# Mutational analysis of a minibinder against an actinomycete RidA family protein

The target is a RidA family protein from Actinomycetes, with the sequence: MTLPFSTYRRAGNLVFLSGDVGFDKNGELVAGGLAAETTQTLANIDTKLQDLGLGLADVVSLTCYVTDITDKATMDGAYLEAFQGLPLPTRTTIEVSALPAGLSLEITAVAFDTGR

The starting design is a helical minibinder of 93 residues: MTPEERRREIRKIFEEMEKILRRMMEILEKIDSLSPEEERELERLRKEFLRLSRELYGLEMEAAGEGGQKEANRRMARLRKRFYRLYERYKRR

Predicted starting complex, target first:
């Protein structure tokens, strides 16, 4: 493992995911700005959860880090679309000074594993 | 890789990525249709930019707590935002 952190950790029934960003599986940052980055970031989180037998419906908490809080409404639209028909997690959105690689958005997630 | 070597590599990648973004934006700011040669150049530059983006992200994750990239990351975020505005118009035409 070349990274100095875990992709996820379990603590009881909770699954803590490290942060995710808007790179697709080919390493491309998705086009379309913050809305597209939000959609792709949540899709990446969903994919990681599916490898654990879970999905976005199992997410109980999100923290969203943005570099420009004035864009929050744009993020909100994409976020609500991704969770359409699913229970909504808790959510906090915070502006940060910068993200790695000049990114505009990073999201961390906590999921609850019901033991399916 | 030492922290100093990593910082130098990160700086080089930021500089190259900025150069690529500015060239791509020059290509896209023409109002007329792009020539086939310009479209090929745009695609080559886009692929290289994405490769460098992935590399930079990995290096910054490995750098955990080393600091020194805040202003470069802010600048890159502003440039990416400008580029994607233009790129989305191009994709829609």
């Amino acid at each position: 493992m070349t990274l100095p952190f875990s992709t996820y950790r379990r603590a009881g029934n909770l699954v803590f995911l490290s942060g995710d960003v808007g790179f697709d599986k080919n390493g491309e940052l998705v086009a379309g700005g913050l809305a597209a980055e939000t959609t792709q970031t949540l899709a990446n989180i969903d994919t990681k959860l599916q490898d654990l037998g879970l999905g976005l419906a199992d997410v109980v908490s999100l923290t969203c880090y943005v570099t420009d809080i004035t864009d929050k409404a744009t993020m909100d639209g994409a976020y609500l679309e991704a969770f359409q028909g699913l229970p909504l997690p808790t959510r906090t959105t915070i502006e940060v000074s910068a993200l790695p690689a000049g990114l505009s958005l990073e999201i961390t997630a906590v999921a609850f594993d019901t033991g399916r | 890789m030492t922290p100093e070597e990593r910082r130098r590599e990160i700086r080089k990648i930021f500089e190259e990525m900025e150069k690529i973004l500015r060239r791509m934006m020059e290509i896209l700011e023409k109002i007329d249709s792009l020539s086939p040669e310009e479209e090929r150049e745009l695609e080559r530059l886009r692929k290289e930019f994405l490769r460098l983006s992935r590399e930079l992200y990995g290096l910054e994750m490995e750098a955990a707590g080393e600091g020194g990239q805040k202003e470069a990351n802010r600048r890159m975020a502003r440039l990416r935002k400008r580029f994607y505005r233009l790129y989305e118009r191009y994709k829609r035409r």

The site consists mostly of loops. Binder helix 2 lies against target Phe23, the Gly27–Leu29 stretch and Pro100–Leu103. Helix 3 meets target Ser97–Gly102, Ala31 and the acidic pair Asp68 and Asp71. All structures and binding effects here are computed rather than measured, and may be mistaken. Each design mutates the best binder so far, called the incumbent.

## 1. E60Q and R74M

Binder Glu60, in helix 2, touches target Pro100 and hydrogen-bonds to the Ala101 backbone, while Arg74, in helix 3, rests on target Ser97. With these mutations, the binder is predicted to bind much as before, so the incumbent stays. Gln60 preserves the hydrogen bond and Met74 adds target Ala98, suggesting that neither charge is essential.

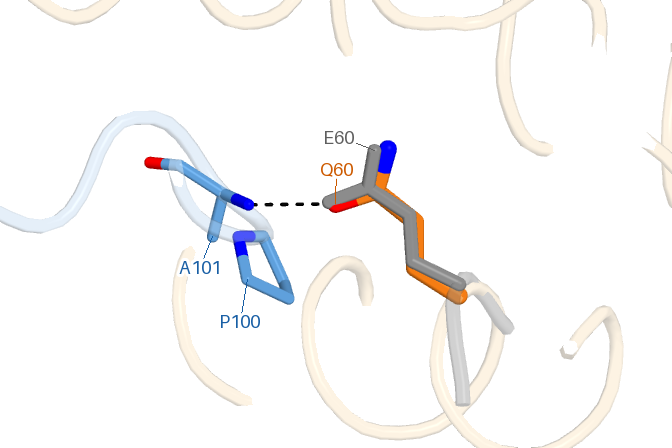
E60Q beside target Pro100 and Ala101, with the old side chain gray, the new one orange and target residues blue. Throughout, dashed lines are the polar contacts of just the one model drawn; the description keeps to bonds found in a majority of the models.

## 2. L50Y, E60K and A77G

Binder Leu50, in helix 2, contacts target Glu28 and Leu29. Glu60 bonds to the target backbone, and Ala77, in helix 3, faces target Gly102. Scoring predicts much poorer binding, and the design is discarded. No reliable complex emerges to explain why, though glycine may loosen helix 3 and lysine may fit poorly against the loop.

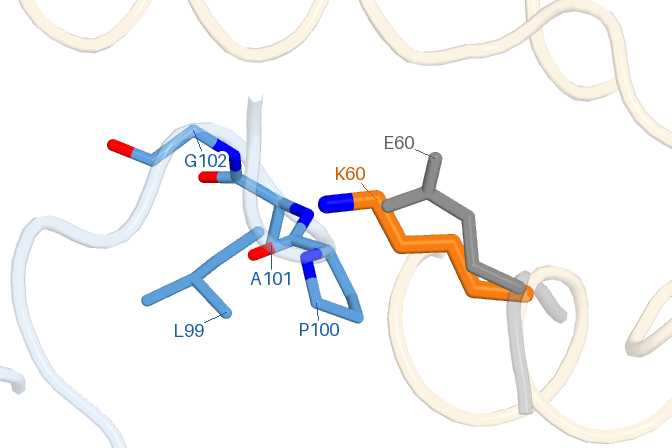
E60K laid onto the earlier pose, near target Leu99–Gly102.

## 3. L50Y and Y84D

Leu50 is now mutated alongside Tyr84, in helix 3, which touches target Leu29 and Ala31 and hydrogen-bonds to the Leu29 backbone. The variant is expected to bind on par with the incumbent, which is retained. Tyr50 keeps target Leu29, Asp84 has no lasting contact, and binder Arg80 gains a salt bridge to target Glu37, perhaps offsetting the losses. L50Y alone therefore seems unlikely to explain design 2.

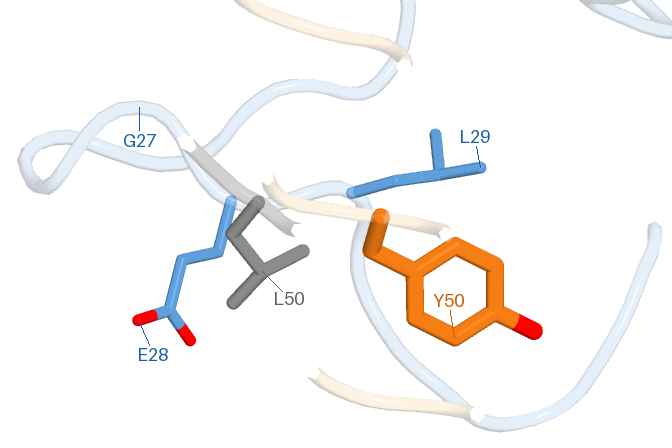
L50Y beside target Gly27, Glu28 and Leu29.

## 4. E29R, L56I and Y84K

Binder Glu29, in helix 1, has no stable target contact. Leu56, in helix 2, touches target Ala101, and Tyr84 lies against target Leu29 and Ala31. This combination is predicted to bind more loosely and is dropped. Its placement is uncertain, but since aspartate is tolerated at 84, the positive charge there is one suspect.

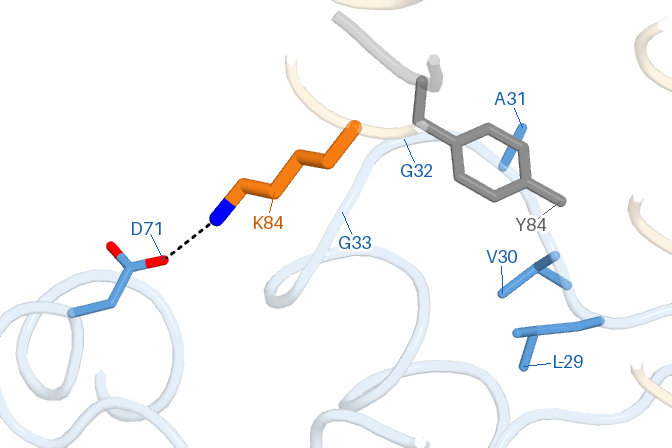
Y84K near target Leu29–Gly33 and Asp71.

## 5. S53V, E60Q and Y84E

Binder Ser53, in helix 2, touches target Phe23, while Glu60 and Tyr84 bond to the backbone of target Ala101 and Leu29, respectively. The calculation predicts better binding, and this design becomes the incumbent. Val53 reaches both target Phe23 and Leu29, Gln60 keeps its hydrogen bond, and Glu84 meets target Gly33. The bridge from binder Arg80 to target Glu37 also reappears. A nonpolar valine plausibly suits its hydrophobic neighbours better than serine, although its contribution is not isolated.

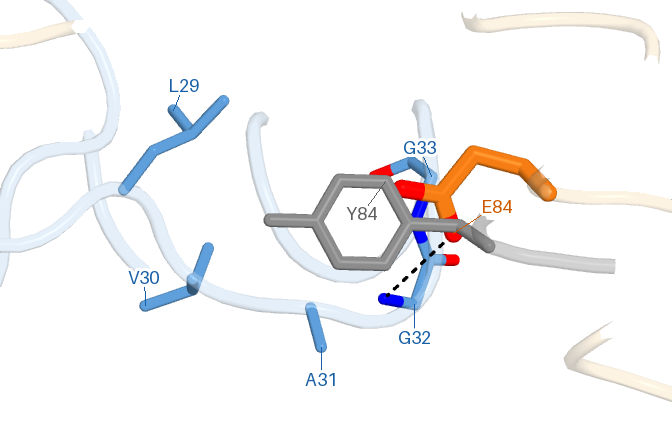
Y84E beside target Leu29–Gly33.

## 6. R46L and E88K

In the new incumbent, Arg46 of helix 2 only grazes target Ala31, and Glu88 of helix 3 only grazes target Gly32. The variant is expected to bind more strongly, and both mutations are carried forward. Leu46 remains peripheral, and Lys88 approaches target Asp71, a complementary charge. The gain may be largely indirect: binder Leu50 acquires a backbone-to-backbone hydrogen bond with target Leu29 and contact with Val30, while Val53 reaches target Leu103.

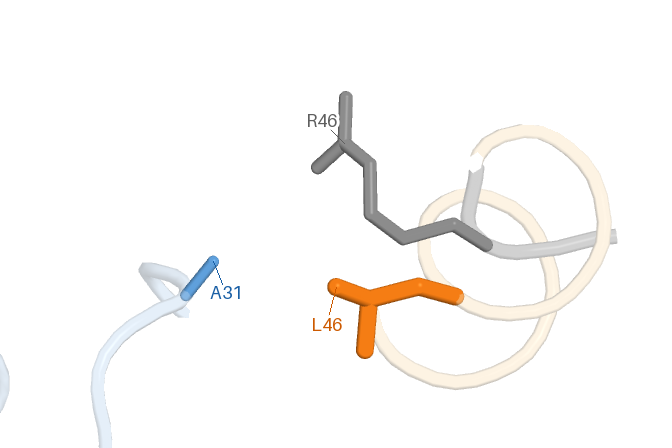
R46L near target Ala31.

## 7. R54V and Y57M

In helix 2, Arg54 lies against target Phe23 and Gly27, and Tyr57 sits among target Val21, Phe23, Pro100 and Leu103. The mutated binder is predicted to bind far more loosely and is set aside. No dependable arrangement is found, but flexible methionine may be a poor substitute for a broad ring in this hydrophobic patch.

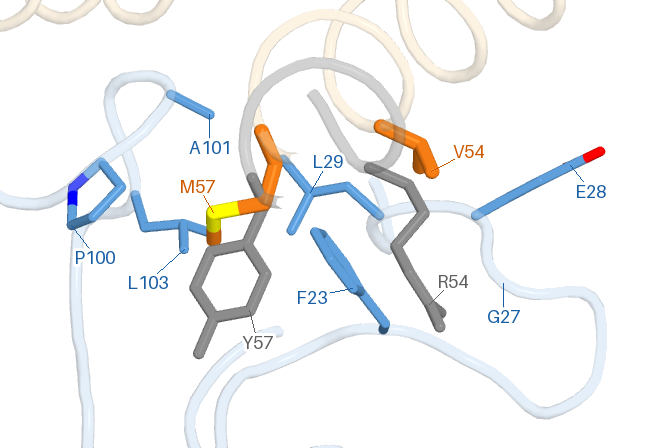
Y57M and R54V near target Phe23, Gly27–Leu29, Pro100 and Leu103.

## 8. M76W and A77L

In helix 3, Met76 rests on target Gly102, and Ala77 lightly brushes target Ser97 and Gly102. Scoring points to much poorer predicted binding, leaving the incumbent in place. The complex is unresolved, but both replacements are larger and may hold the helix away from the target backbone.

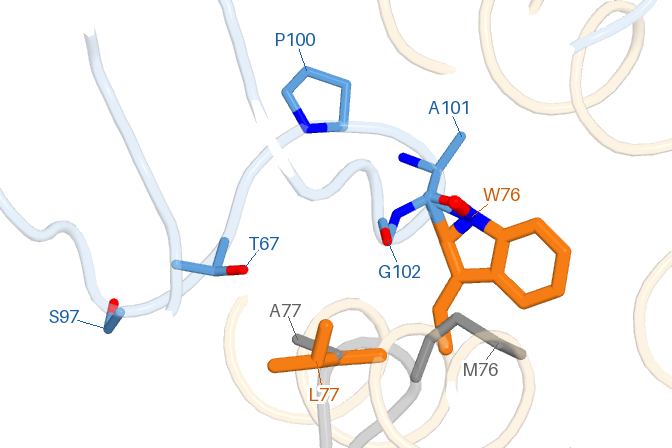
M76W and A77L near target Thr67, Ser97 and Pro100–Gly102.

## 9. L50K and K88P

Binder Leu50 covers target Leu29–Ala31 and shares a backbone hydrogen bond with Leu29, while Lys88 skims target Asp71. The variant is predicted to show far weaker binding and is rejected. Lys50 touches only target Glu28, the backbone bond disappears, and Pro88 has no persistent partner. A charge probably suits this nonpolar stretch badly, and proline may also distort helix 3.

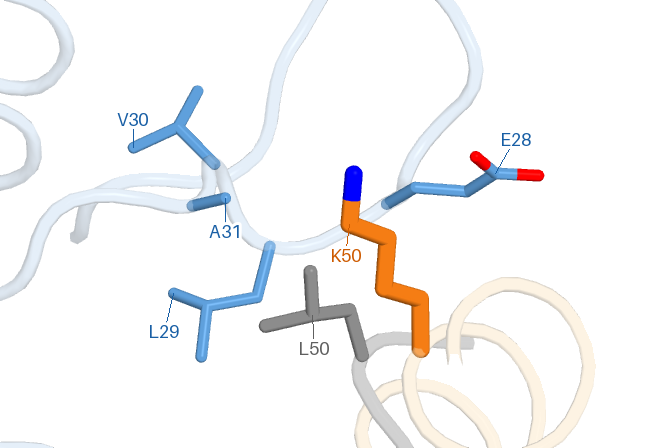
L50K beside target Glu28–Ala31.

## 10. Y57S and E84K

Binder Tyr57 occupies the hydrophobic patch around target Phe23 and Pro100, whereas Glu84 sits at the fringe of target Gly32 and Gly33. The predicted hold on the target is much looser, and neither mutation is kept. The binder cannot be placed reliably. Serine would leave the patch largely uncovered, and lysine at 84 is again a possible contributor.

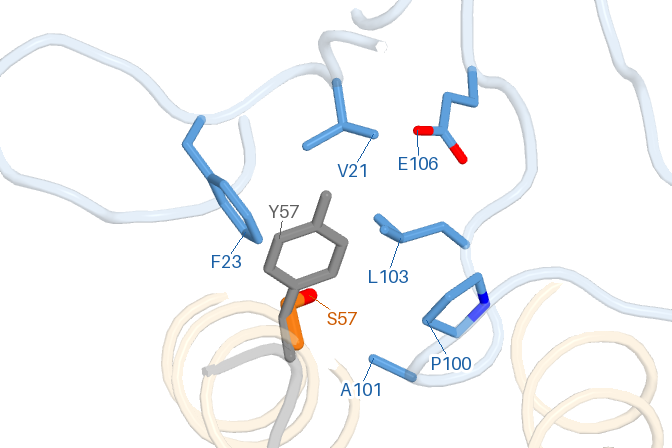
Y57S laid onto the earlier pose, near target Val21, Phe23, Pro100 and Leu103.

## 11. L46V and N73W

Binder Leu46 grazes target Ala31. Asn73, in helix 3, touches target Pro100 and hydrogen-bonds to the Ala101 backbone. The computed binding is poorer, so the incumbent stands. Val46 loses touch with the target, while Trp73 spreads over target Ala98–Pro100 without the hydrogen bond. Binder Leu50 also loses its backbone bond. Added nonpolar surface apparently does not repay these losses.

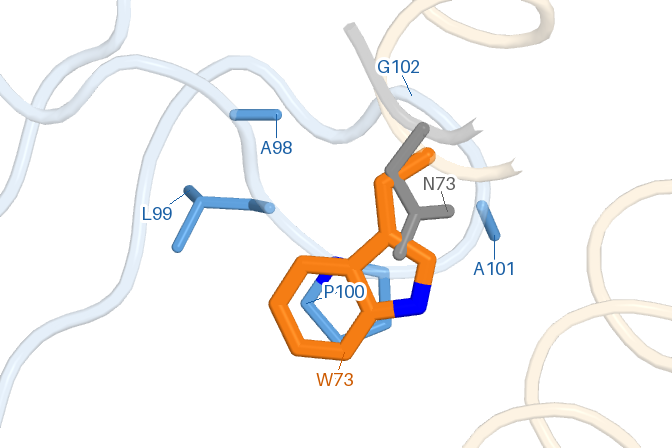
N73W beside target Ala98–Gly102.

## 12. L56Y, E62K and K81P

Binder Leu56 touches target Ala101, Glu62 in helix 2 brushes target Met1 and Leu3, and Lys81 in helix 3 contacts target Asp68. The variant is expected to bind much more weakly, and the design is abandoned. No trustworthy structure results. Proline, which lacks the amide hydrogen a helix needs, is a likely cause, although tyrosine could also crowd target Ala101.

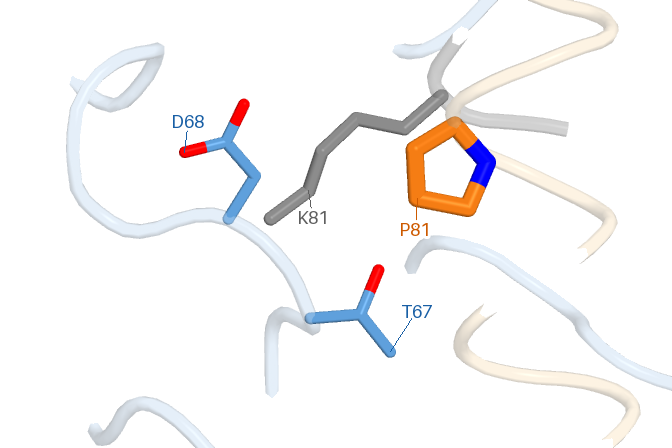
K81P laid onto the earlier pose, near target Thr67 and Asp68.

## 13. L50M and E84M

Binder Leu50 lies along target Leu29–Ala31, and Glu84 skirts target Gly32 and Gly33. With methionine at both positions, the binder is predicted to bind more loosely and is not adopted. Met84 touches target Gly33, but Met50 retains only target Leu29, without the backbone bond. Leucine's branched shape may matter here as well as its hydrophobicity.

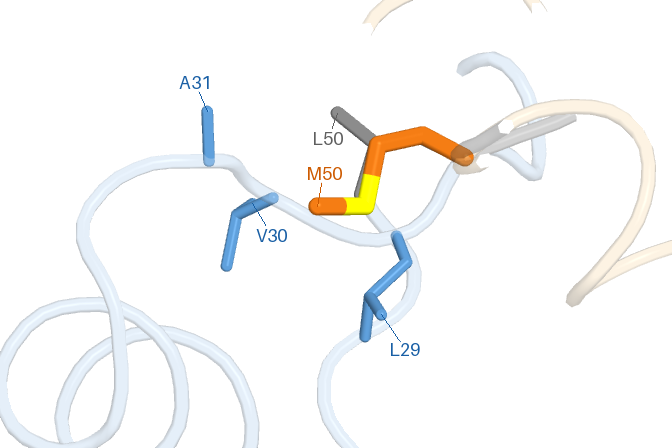
L50M beside target Leu29, Val30 and Ala31.

## 14. K81H and E84R

Binder Lys81 contacts target Asp68, while Glu84 lies loosely by the target glycines. Scoring predicts far poorer binding, and the incumbent is unchanged. Arg84 hydrogen-bonds to target Ser104, but His81 has no stable contact, and binder Leu50 and Val53 lose target Val30 and Leu103, respectively. Shorter, mostly neutral histidine probably complements aspartate less well, and arginine may shift the interface.

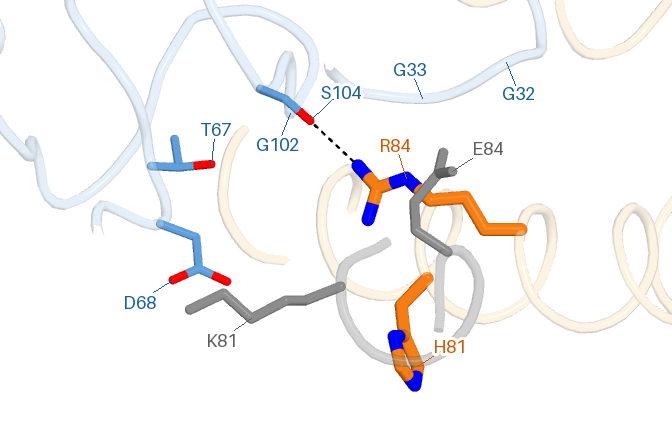
E84R and K81H near target Gly32, Gly33, Thr67, Asp68 and Ser104.

## 15. R54W and Y57I

Binder Arg54 flanks target Phe23 and Gly27, next to Tyr57 in the hydrophobic patch. As modelled, the variant binds far more weakly, and it is discarded. Its position on the target is undetermined. Every design lacking Tyr57 has a large predicted loss, which suggests a need for the ring, although each carries another mutation.

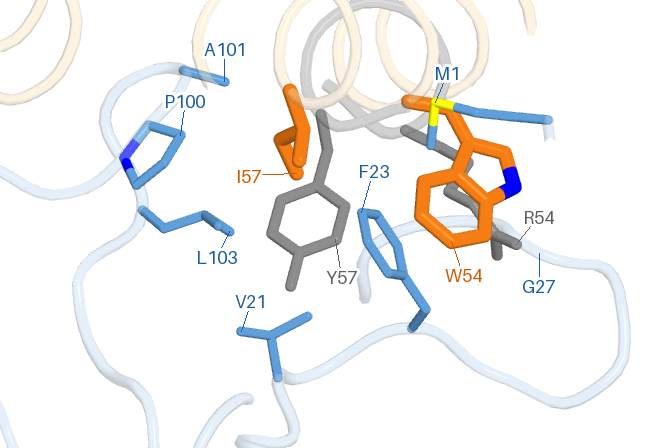
Y57I and R54W near target Val21, Phe23, Gly27, Pro100 and Leu103.

## 16. F14L and R54G

Binder Phe14, in helix 1, has no consistent target contact, while Arg54 leans on target Phe23 and Gly27. This pair is predicted to tighten binding, and the design becomes the incumbent. Leu14 stays off the interface and Gly54 only skims the target, but binder Arg51 now meets target Glu28 and Tyr57 regains target Ala101. Removing bulk at 54 may let helix 2 settle closer, though F14L could act through the fold. Arg54 appears dispensable, which strengthens the case against replacing Tyr57 in designs 7 and 15.

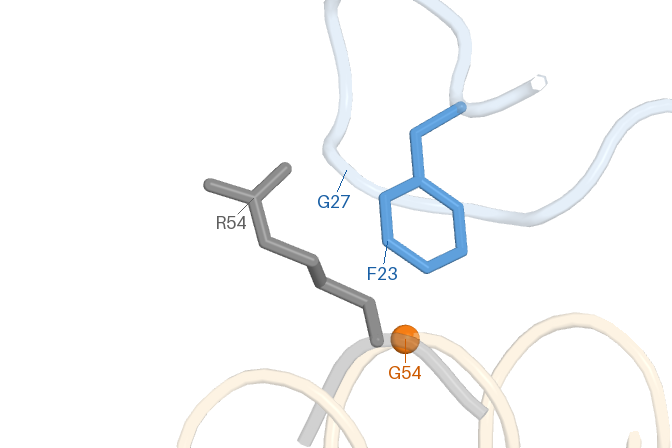
R54G beside target Phe23 and Gly27.

## 17. L50Y and V53D

Binder Leu50 follows target Leu29–Ala31, and Val53 nestles among target Phe23, Leu29 and Leu103. The calculation predicts much poorer binding, and the mutations are dropped. No credible complex is obtained. Because Tyr50 is tolerated in design 3, albeit in a different background, burial of aspartate among hydrophobic residues is the likelier cause.

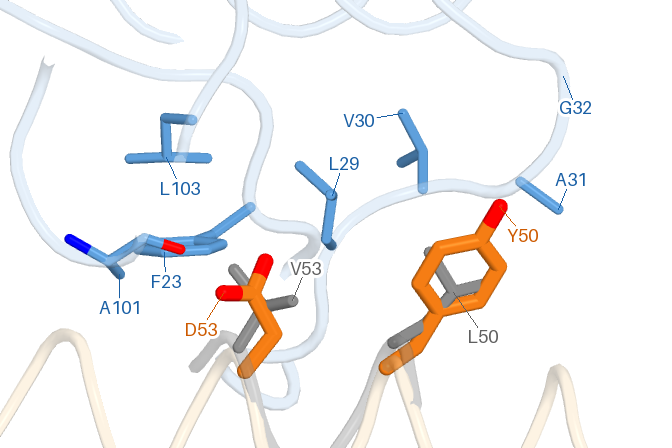
V53D and L50Y laid onto the earlier pose, near target Phe23, Leu29–Gly32 and Leu103.

## 18. L50N and N73S

Binder Leu50 covers target Leu29–Ala31, while Asn73 touches target Leu99 and Pro100 and bonds to the Ala101 backbone. The variant is predicted to show weaker binding, so the incumbent remains. Asn50 keeps the backbone bond to target Leu29 but loses Val30 and Ala31. Ser73 merely brushes target Ala98 and is probably too short to reach Ala101.

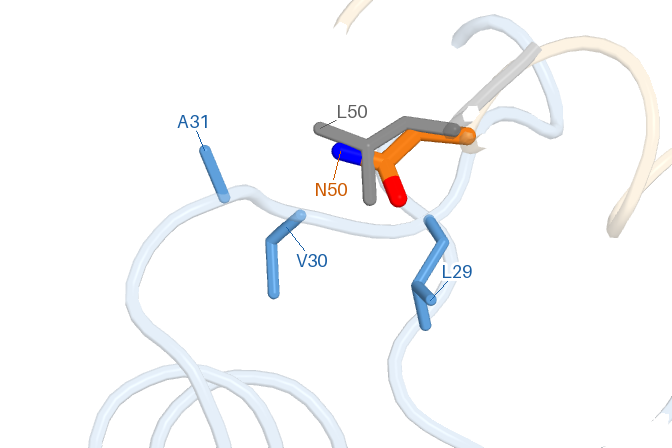
L50N beside target Leu29, Val30 and Ala31.

## The final design and the target's preferences

Design 16 is the best overall, with far stronger predicted binding than the start and a confidently modelled interface. It carries F14L, R46L, S53V, R54G, E60Q, Y84E and E88K.

Its sequence is: MTPEERRREIRKILEEMEKILRRMMEILEKIDSLSPEEERELERLLKEFLRLVGELYGLQMEAAGEGGQKEANRRMARLRKRFERLYKRYKRR

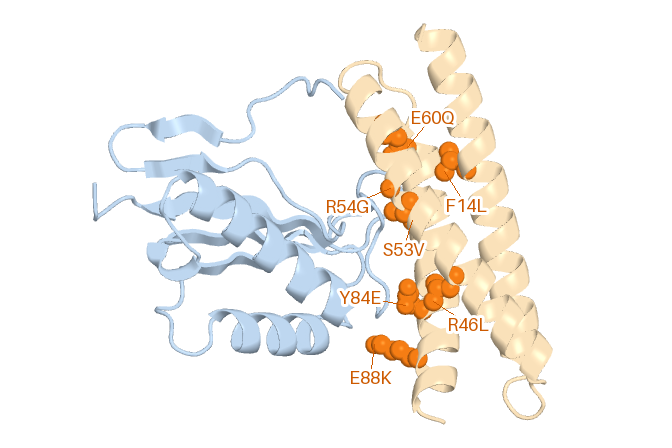
The final complex, with the target pale blue, the binder pale orange and side chains that differ from the start as orange spheres.

The predictions favor a hydrophobic face on binder helix 2: leucine at 50 along target Leu29–Ala31, valine at 53 among target Phe23, Leu29 and Leu103, and tyrosine at 57 against target Phe23 and Pro100. Glycine is accommodated at 54. The backbone of target Ala101 and Gly102 suits hydrogen-bonding side chains, supplied by binder Gln60, Asn73 and Arg80. Positive residues on helix 3 complement the target's acids, with Arg80 bridging to Glu37, Lys81 beside Asp68 and Lys88 bridging to Asp71.

Since mutations are always combined, individual assignments remain inferences. With that caution, the predictions favor keeping an acidic residue at binder position 84 and avoiding charges at 50 and 53, loss of the ring at 57, added bulk at 76 and 77, and proline in helix 3.